Q: The target is a BlaI/MecI/CopY family transcriptional regulator from Gammaproteobacteria.

Target sequence: MQLTNPELEILKLLWKEQPLTAKEIHTQLSGTVNWSYSSTRKTLERMGEKKLVSISLQENKNIYATKVSKVATLAKFAQDFAKRVLEIDGPIPAAMFTGSQILEKEEVEELEQLLNNAKRKKQSQ

Starting minibinder: SELEEDLREYRRARRQMLRALRRVVQAMADMLDGPDIEKAARDKREAEEDFRRALRRVREIRARMRRQ

Modelled complex:
Amino acid sequence: MQLTNPELEILKLLWKEQPLTAKEIHTQLSGTVNWSYSSTRKTLERMGEKKLVSISLQENKNIYATKVSKVATLAKFAQDFAKRVLEIDGPIPAAMFTGSQILEKEEVEELEQLLNNAKRKKQSQ
Amino acid sequence: SELEEDLREYRRARRQMLRALRRVVQAMADMLDGPDIEKAARDKREAEEDFRRALRRVREIRARMRRQ
Repeated sequence: MQLTNPELEILKLLWKEQPLTAKEIHTQLSGTVNWSYSSTRKTLERMGEKKLVSISLQENKNIYATKVSKVATLAKFAQDFAKRVLEIDGPIPAAMFTGSQILEKEEVEELEQLLNNAKRKKQSQ
Repeated sequence: SELEEDLREYRRARRQMLRALRRVVQAMADMLDGPDIEKAARDKREAEEDFRRALRRVREIRARMRRQ
């Protein structure tokens, strides 16, 4: 599953503050991207179809929260790189991310687990 | 000697490969936590191509050393 840049922008926003309405998401994005409100709503609809966000109802408005974590997204980037570029059956070691300050120690451990689980699931299928 | 030159060249290519890998990792981090996803995505693609090029060179040098 590939993330588009618009989808990633929305995920990055939600990881910092969720849940949000479509209007709140659009307002916060307007300083970062140059899209119409219609484009934001269409992107959120696609993200719901791709199971990237959950949609619930609060006070008669749809609210959005992520269904994918930052760590899981990073694991996917690493796995896609390994498959596409290395052409080998081996993940990038999670330890390579310890110096980046993007992940706490517990998140590095979670990343390692996610990368190992993806490898086992692929082999079992 | 030819072996010493091959080993120096191999080490150089391997360093280039590791440098490119670190750049890929940094670009992934920048996509998730940085201000400019489009730039980070371009940096990632560039670093991936550099990695692929260096890996190809490592493989070529190893093949050359085996033939000798």

A: Every structure and binding outcome discussed here is a computed prediction, not a measurement.

Q: Would a first step of L21F and L32A make the binder a stronger or a weaker candidate?

A: Far weaker, the prediction suggests. The binder's Leu21 rests against target Phe81 and Met96, while its Leu32 nestles among target Trp15, Lys70, Thr73, Leu74, Phe77 and Ile102. The variant cannot be placed reliably. Phenylalanine may crowd one site, or alanine leave the other hollow. The starting design stays as the template, the best design so far.

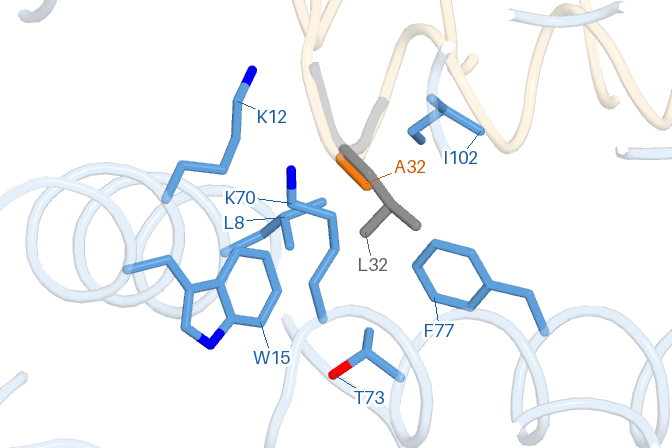
L32A is overlaid on the earlier pose near target Trp15 and Phe77, with the old side chain gray, the new one orange and target residues blue. Only one of the repeated predictions is pictured each time, with dashes for its possible hydrogen bonds; a bond that most other predictions lack is treated as absent in the text.

Q: Is the A29L and D36S variant expected to keep, gain or lose binding?

A: It is expected to gain binding, and becomes the template. On the binder's first helix, Ala29 meets only target Ile102, whereas leucine also reaches Leu74 and Ser100. The pose shifts, and binder Leu32 loses target Ile102. Loop position 36 makes no lasting contact either way, so the larger nonpolar side chain at 29 is the likelier cause.

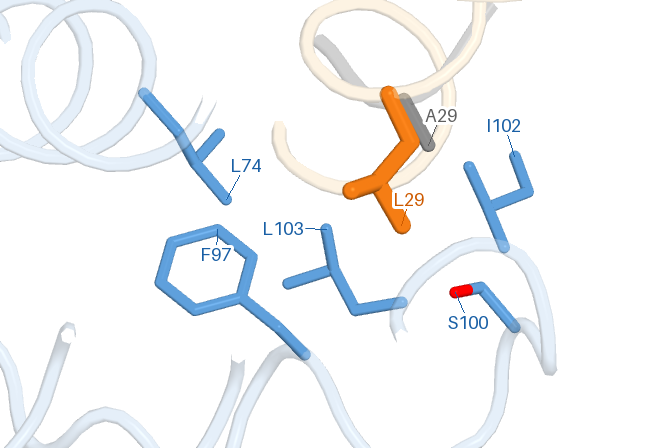
A29L is shown with target Leu74, Ser100 and Ile102.

Q: What happens to binding when the binder carries E48Q, F51S, R52D and R59V?

A: Predicted binding deteriorates sharply. On the binder's second helix, Glu48 forms a salt bridge with target Arg84, and Phe51 lies against target Phe81, Val85 and Leu86. Binder Arg52 touches target Val85, while position 59 has no steady partner. No dependable pose emerges, perhaps because a charge pair and a hydrophobic contact are removed together.

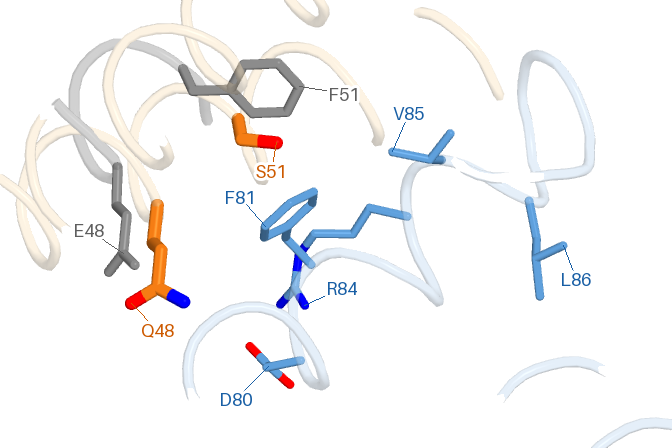
E48Q and F51S appear beside target Phe81, Arg84 and Val85.

Q: If Q26M, L29R, M31V and I37F were the only differences from the template, would binding remain the same?

A: No, it is predicted to decrease greatly. Binder Gln26 only grazes the target, but Leu29 covers target Leu74 and Ile102, Met31 meets target Leu8 and Phe77, and Ile37 fits against target Asn5, Leu8, Glu9 and Lys12. New charge and altered shapes could spoil these fits, but the variant's placement is too uncertain to say which.

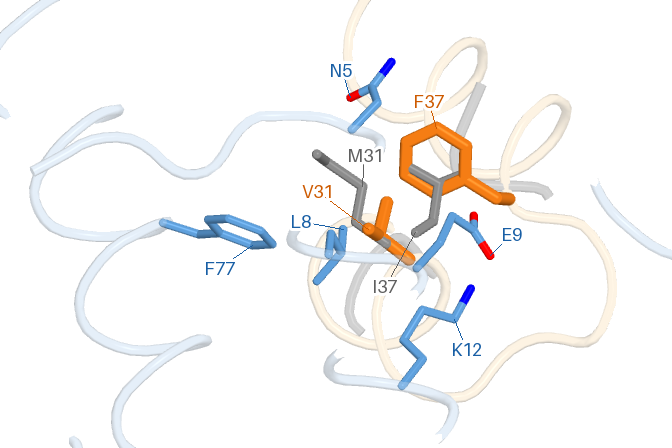
I37F and M31V are drawn with target Leu8, Lys12 and Phe77.

Q: Would M28V with I37V make a stronger or a weaker candidate?

A: Much weaker, as modelled. Binder Met28 spans target Leu74, Phe77, Ala78 and Phe81, of which the shorter valine reaches only Phe77. Binder Val37 keeps isoleucine's partners and adds a backbone hydrogen bond to target Glu9. That points to lost reach at 28, though neither mutation is tried alone.

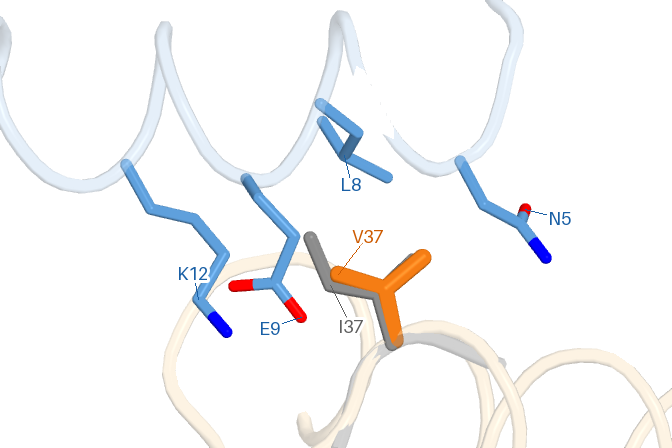
I37V is shown near target Leu8 and Glu9, with the old binder overlaid on the new pose.

Q: Should D30F with A41L keep, gain or lose binding?

A: It is predicted to lose binding. Binder Asp30 skims target Lys12, and phenylalanine there merely brushes target Ile102. Position 41 goes from no steady contact to grazing target Asn5. Contacts appear elsewhere, including a salt bridge from binder Asp33 to target Lys16, so the contacts do not explain the loss.

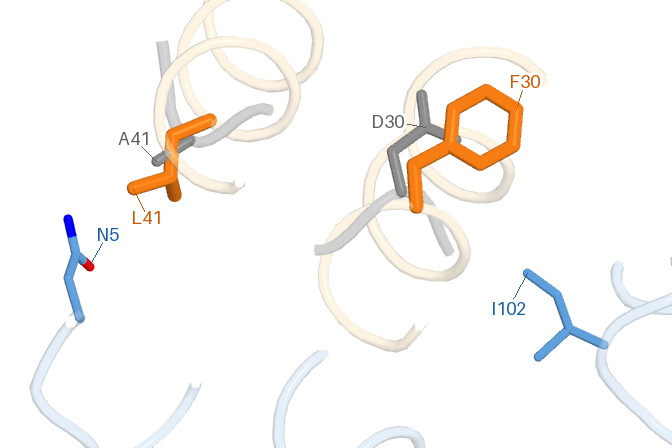
D30F and A41L appear with target Asn5 and Ile102.

Q: What happens when the binder carries L32M and G34S?

A: Computed binding deteriorates severely, leaving no trustworthy pose. In the template, binder Leu32 sits by target Trp15 and Phe77, and the backbone of binder Gly34 hydrogen-bonds to target Lys12. Methionine may fit less snugly, or the loop may need a conformation that glycine adopts more easily than serine.

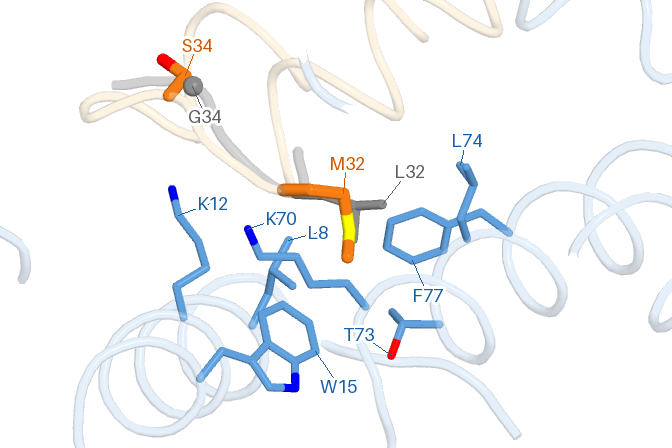
L32M and G34S are shown among target Lys12, Trp15 and Phe77.

Q: If only K39E and F51V changed, would binding remain the same?

A: No, it is predicted to increase, and this becomes the template. Binder Val51 keeps phenylalanine's contacts with target Phe81 and Val85 but gives up Leu86. Position 39 has no steady contact before or after. A smaller hydrophobic side chain seems sufficient at 51, though the contacts leave the gain unexplained.

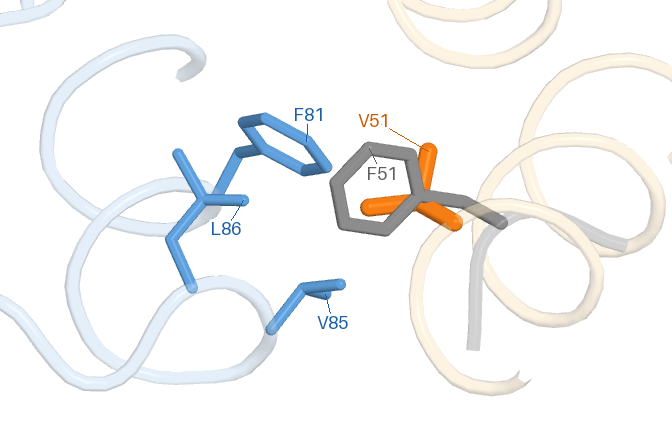
F51V is drawn beside target Phe81, Val85 and Leu86.

Q: Would V25S, I37V, V58I and I61A make a stronger or a weaker candidate?

A: Stronger, by prediction, and all four enter the template. Binder Ser25 retains valine's contacts with target Met96 and Phe97 and adds a hydrogen bond to the Met96 backbone. Binder Val37 again gains its backbone bond to target Glu9, and binder Asp33 pairs with target Lys16. Positions 58 and 61 stay off the interface, so the new polar contacts plausibly help. This step also reinforces the suspicion that M28V caused the loss when paired with I37V.

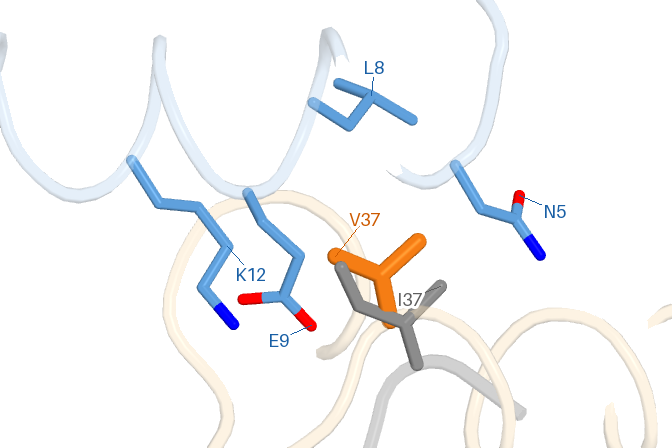
I37V appears with target Asn5, Leu8, Glu9 and Lys12.

Q: Is a variant with E2A, M17L, S25V and L29K expected to keep, gain or lose binding?

A: It is expected to lose binding. Valine at 25 gives up the hydrogen bond to target Met96. Binder Leu29, now lying against target Phe97 and Leu103, becomes a lysine that meets target Ser100 and Ile102 instead. Either change could matter, while positions 2 and 17 make no lasting contact.

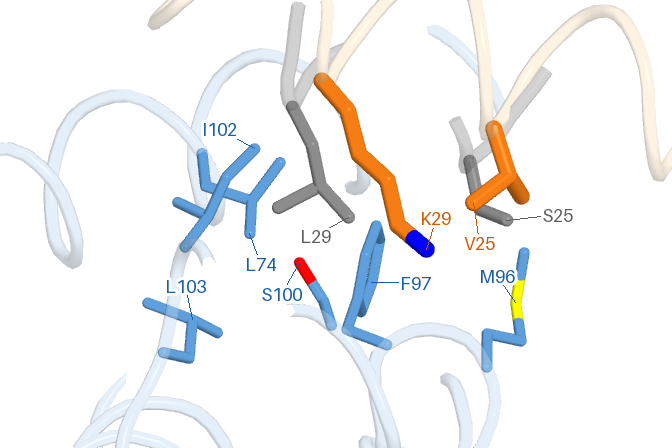
L29K and S25V are shown near target Met96, Phe97, Ile102 and Leu103.

Q: What happens to binding with D30V and V37N?

A: It deteriorates steeply in the prediction. Position 30 just brushes target Ile102 either way. Binder Asn37 hydrogen-bonds to target Glu9 and Lys12 but loses valine's packing, including against target Leu8. Binder Met31 gains a backbone bond to target Lys12, while the salt bridge to target Lys16 disappears. Hydrogen bonds seem a poor substitute for nonpolar fit at 37.

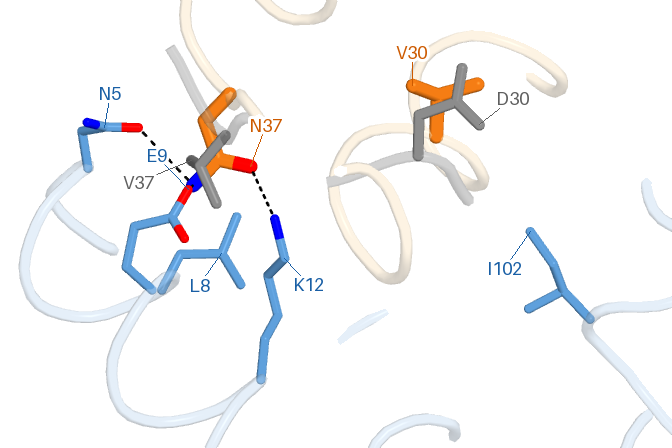
V37N and D30V are drawn with target Glu9, Lys12 and Ile102.

Q: If S25V and R52Y were the only differences, would binding remain the same?

A: No, modelled binding would decrease. Tyrosine removes the positive charge of binder Arg52 near target Arg84, but trades packing against target Val85 for glancing contact with Val85 and Glu87. The hydrogen bond to target Met96 also goes again. These losses may outweigh any relief from repulsion.

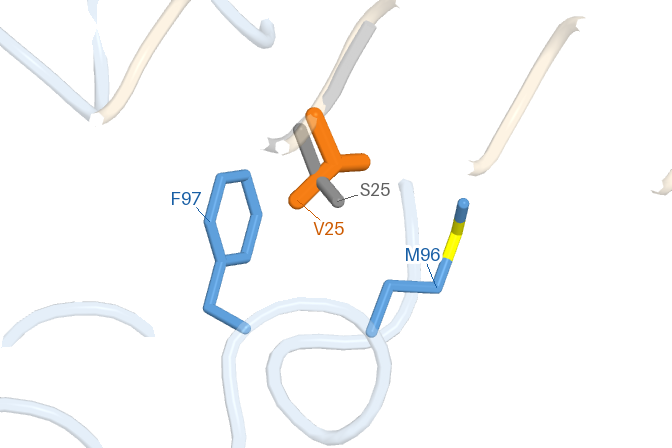
S25V appears beside target Met96 and Phe97.

Q: Would E38N with R52L be a stronger or a weaker candidate?

A: Weaker, according to the prediction. Binder Glu38 only skims target Asn5 and Glu9, whereas asparagine hydrogen-bonds to Asn5. Leucine at 52 keeps the contact with target Val85 and removes the like-charge pairing. Both look helpful, so the contacts do not account for this result.

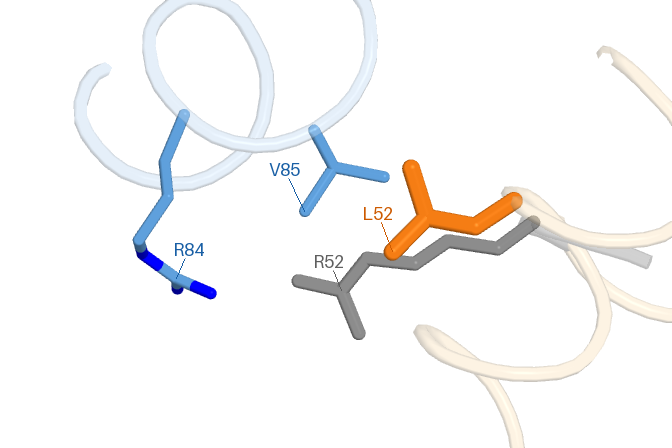
R52L is shown with target Arg84 and Val85.

Q: Should L21I, K44R, E48N and V51G keep, gain or lose binding?

A: A loss is predicted. Position 21 adds target Leu86 and Met96 to its Phe81 contact, and position 44 swaps a like-charge neighbor, target Arg84, for contact with target Phe77 and a salt bridge to Asp80. However, binder Asn48 loses target Phe81 and the Arg84 bridge, binder Gly51 hardly reaches target Val85, and binder Ser25 loses its hydrogen bond. The gains apparently fail to compensate.

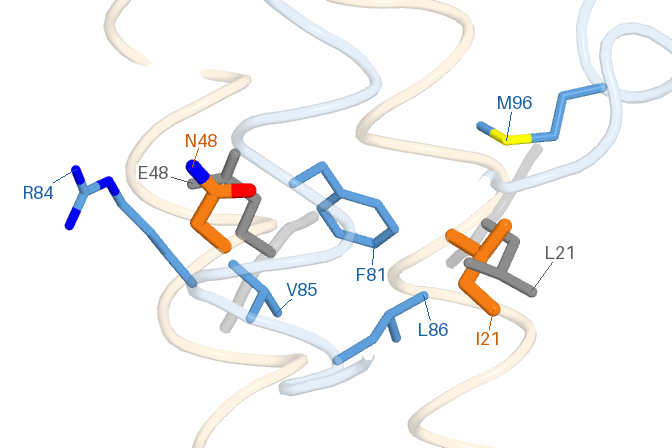
L21I and E48N are drawn among target Phe81, Arg84, Leu86 and Met96.

Q: What happens when the binder carries L29P and E48W?

A: Predicted binding deteriorates greatly, and the binder's placement becomes uncertain. Proline may distort the first helix where leucine meets target Phe97 and Leu103. Tryptophan at 48 is bulky and cannot form the salt bridge to target Arg84. Either could be responsible.

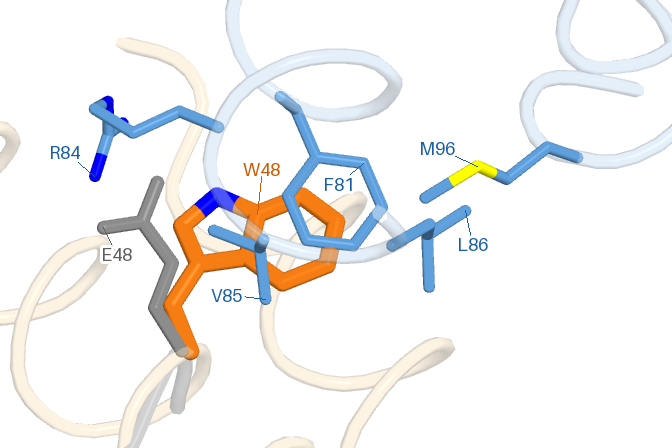
E48W is overlaid on the earlier pose near target Phe81, Arg84 and Val85.

Q: If only L21E, M28A, L32V and E38A changed, would binding remain the same?

A: No, a large decrease is predicted, with no reliable pose. Binder Glu38 is peripheral, but Leu21, Met28 and Leu32 together cover target Leu74, Phe77 and Phe81. Adding a charge and shortening side chains there probably dismantles the hydrophobic center of the interface.

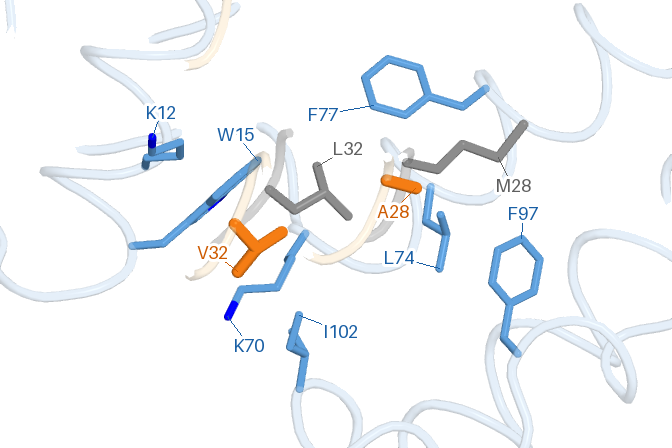
L32V and M28A are overlaid on the earlier pose by target Trp15, Leu74, Phe77 and Phe97.

Q: Which design is best overall?

A: The template carrying V25S, A29L, D36S, I37V, K39E, F51V, V58I and I61A. Its predicted binding is far better than the starting design's, and its interface is modelled with confidence.

Final sequence: SELEEDLREYRRARRQMLRALRRVSQAMLDMLDGPSVEEAARDKREAEEDVRRALRRIREARARMRRQ

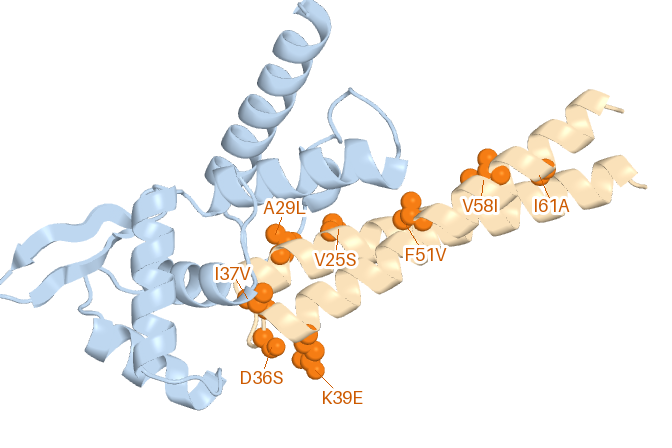
The final complex shows the target in pale blue and the binder in pale orange, with side chains that differ from the start as orange spheres.

Q: What does this target want from a binder?

A: The predictions favor a hydrophobic helix face, with binder Leu21, Val24, Met28, Leu29, Met31 and Leu32 covering the patch around target Leu74, Phe77, Phe81 and Phe97. Long reach seems valuable at 28, while compact valines suffice at 37 and 51. Around this core they favor specific polar partners: binder Ser25 with the backbone of target Met96, binder Asp33 and Glu48 with target Lys16 and Arg84 respectively, and the backbone of binder Gly34 with target Lys12.

They disfavor shortening 28 or 32, charge or proline at 29, asparagine or phenylalanine at 37, and losing the acid at 48. Hydrophobic replacements at positions 30 and 52 bring no evident benefit. Since every step combines mutations, each of these preferences remains an inference.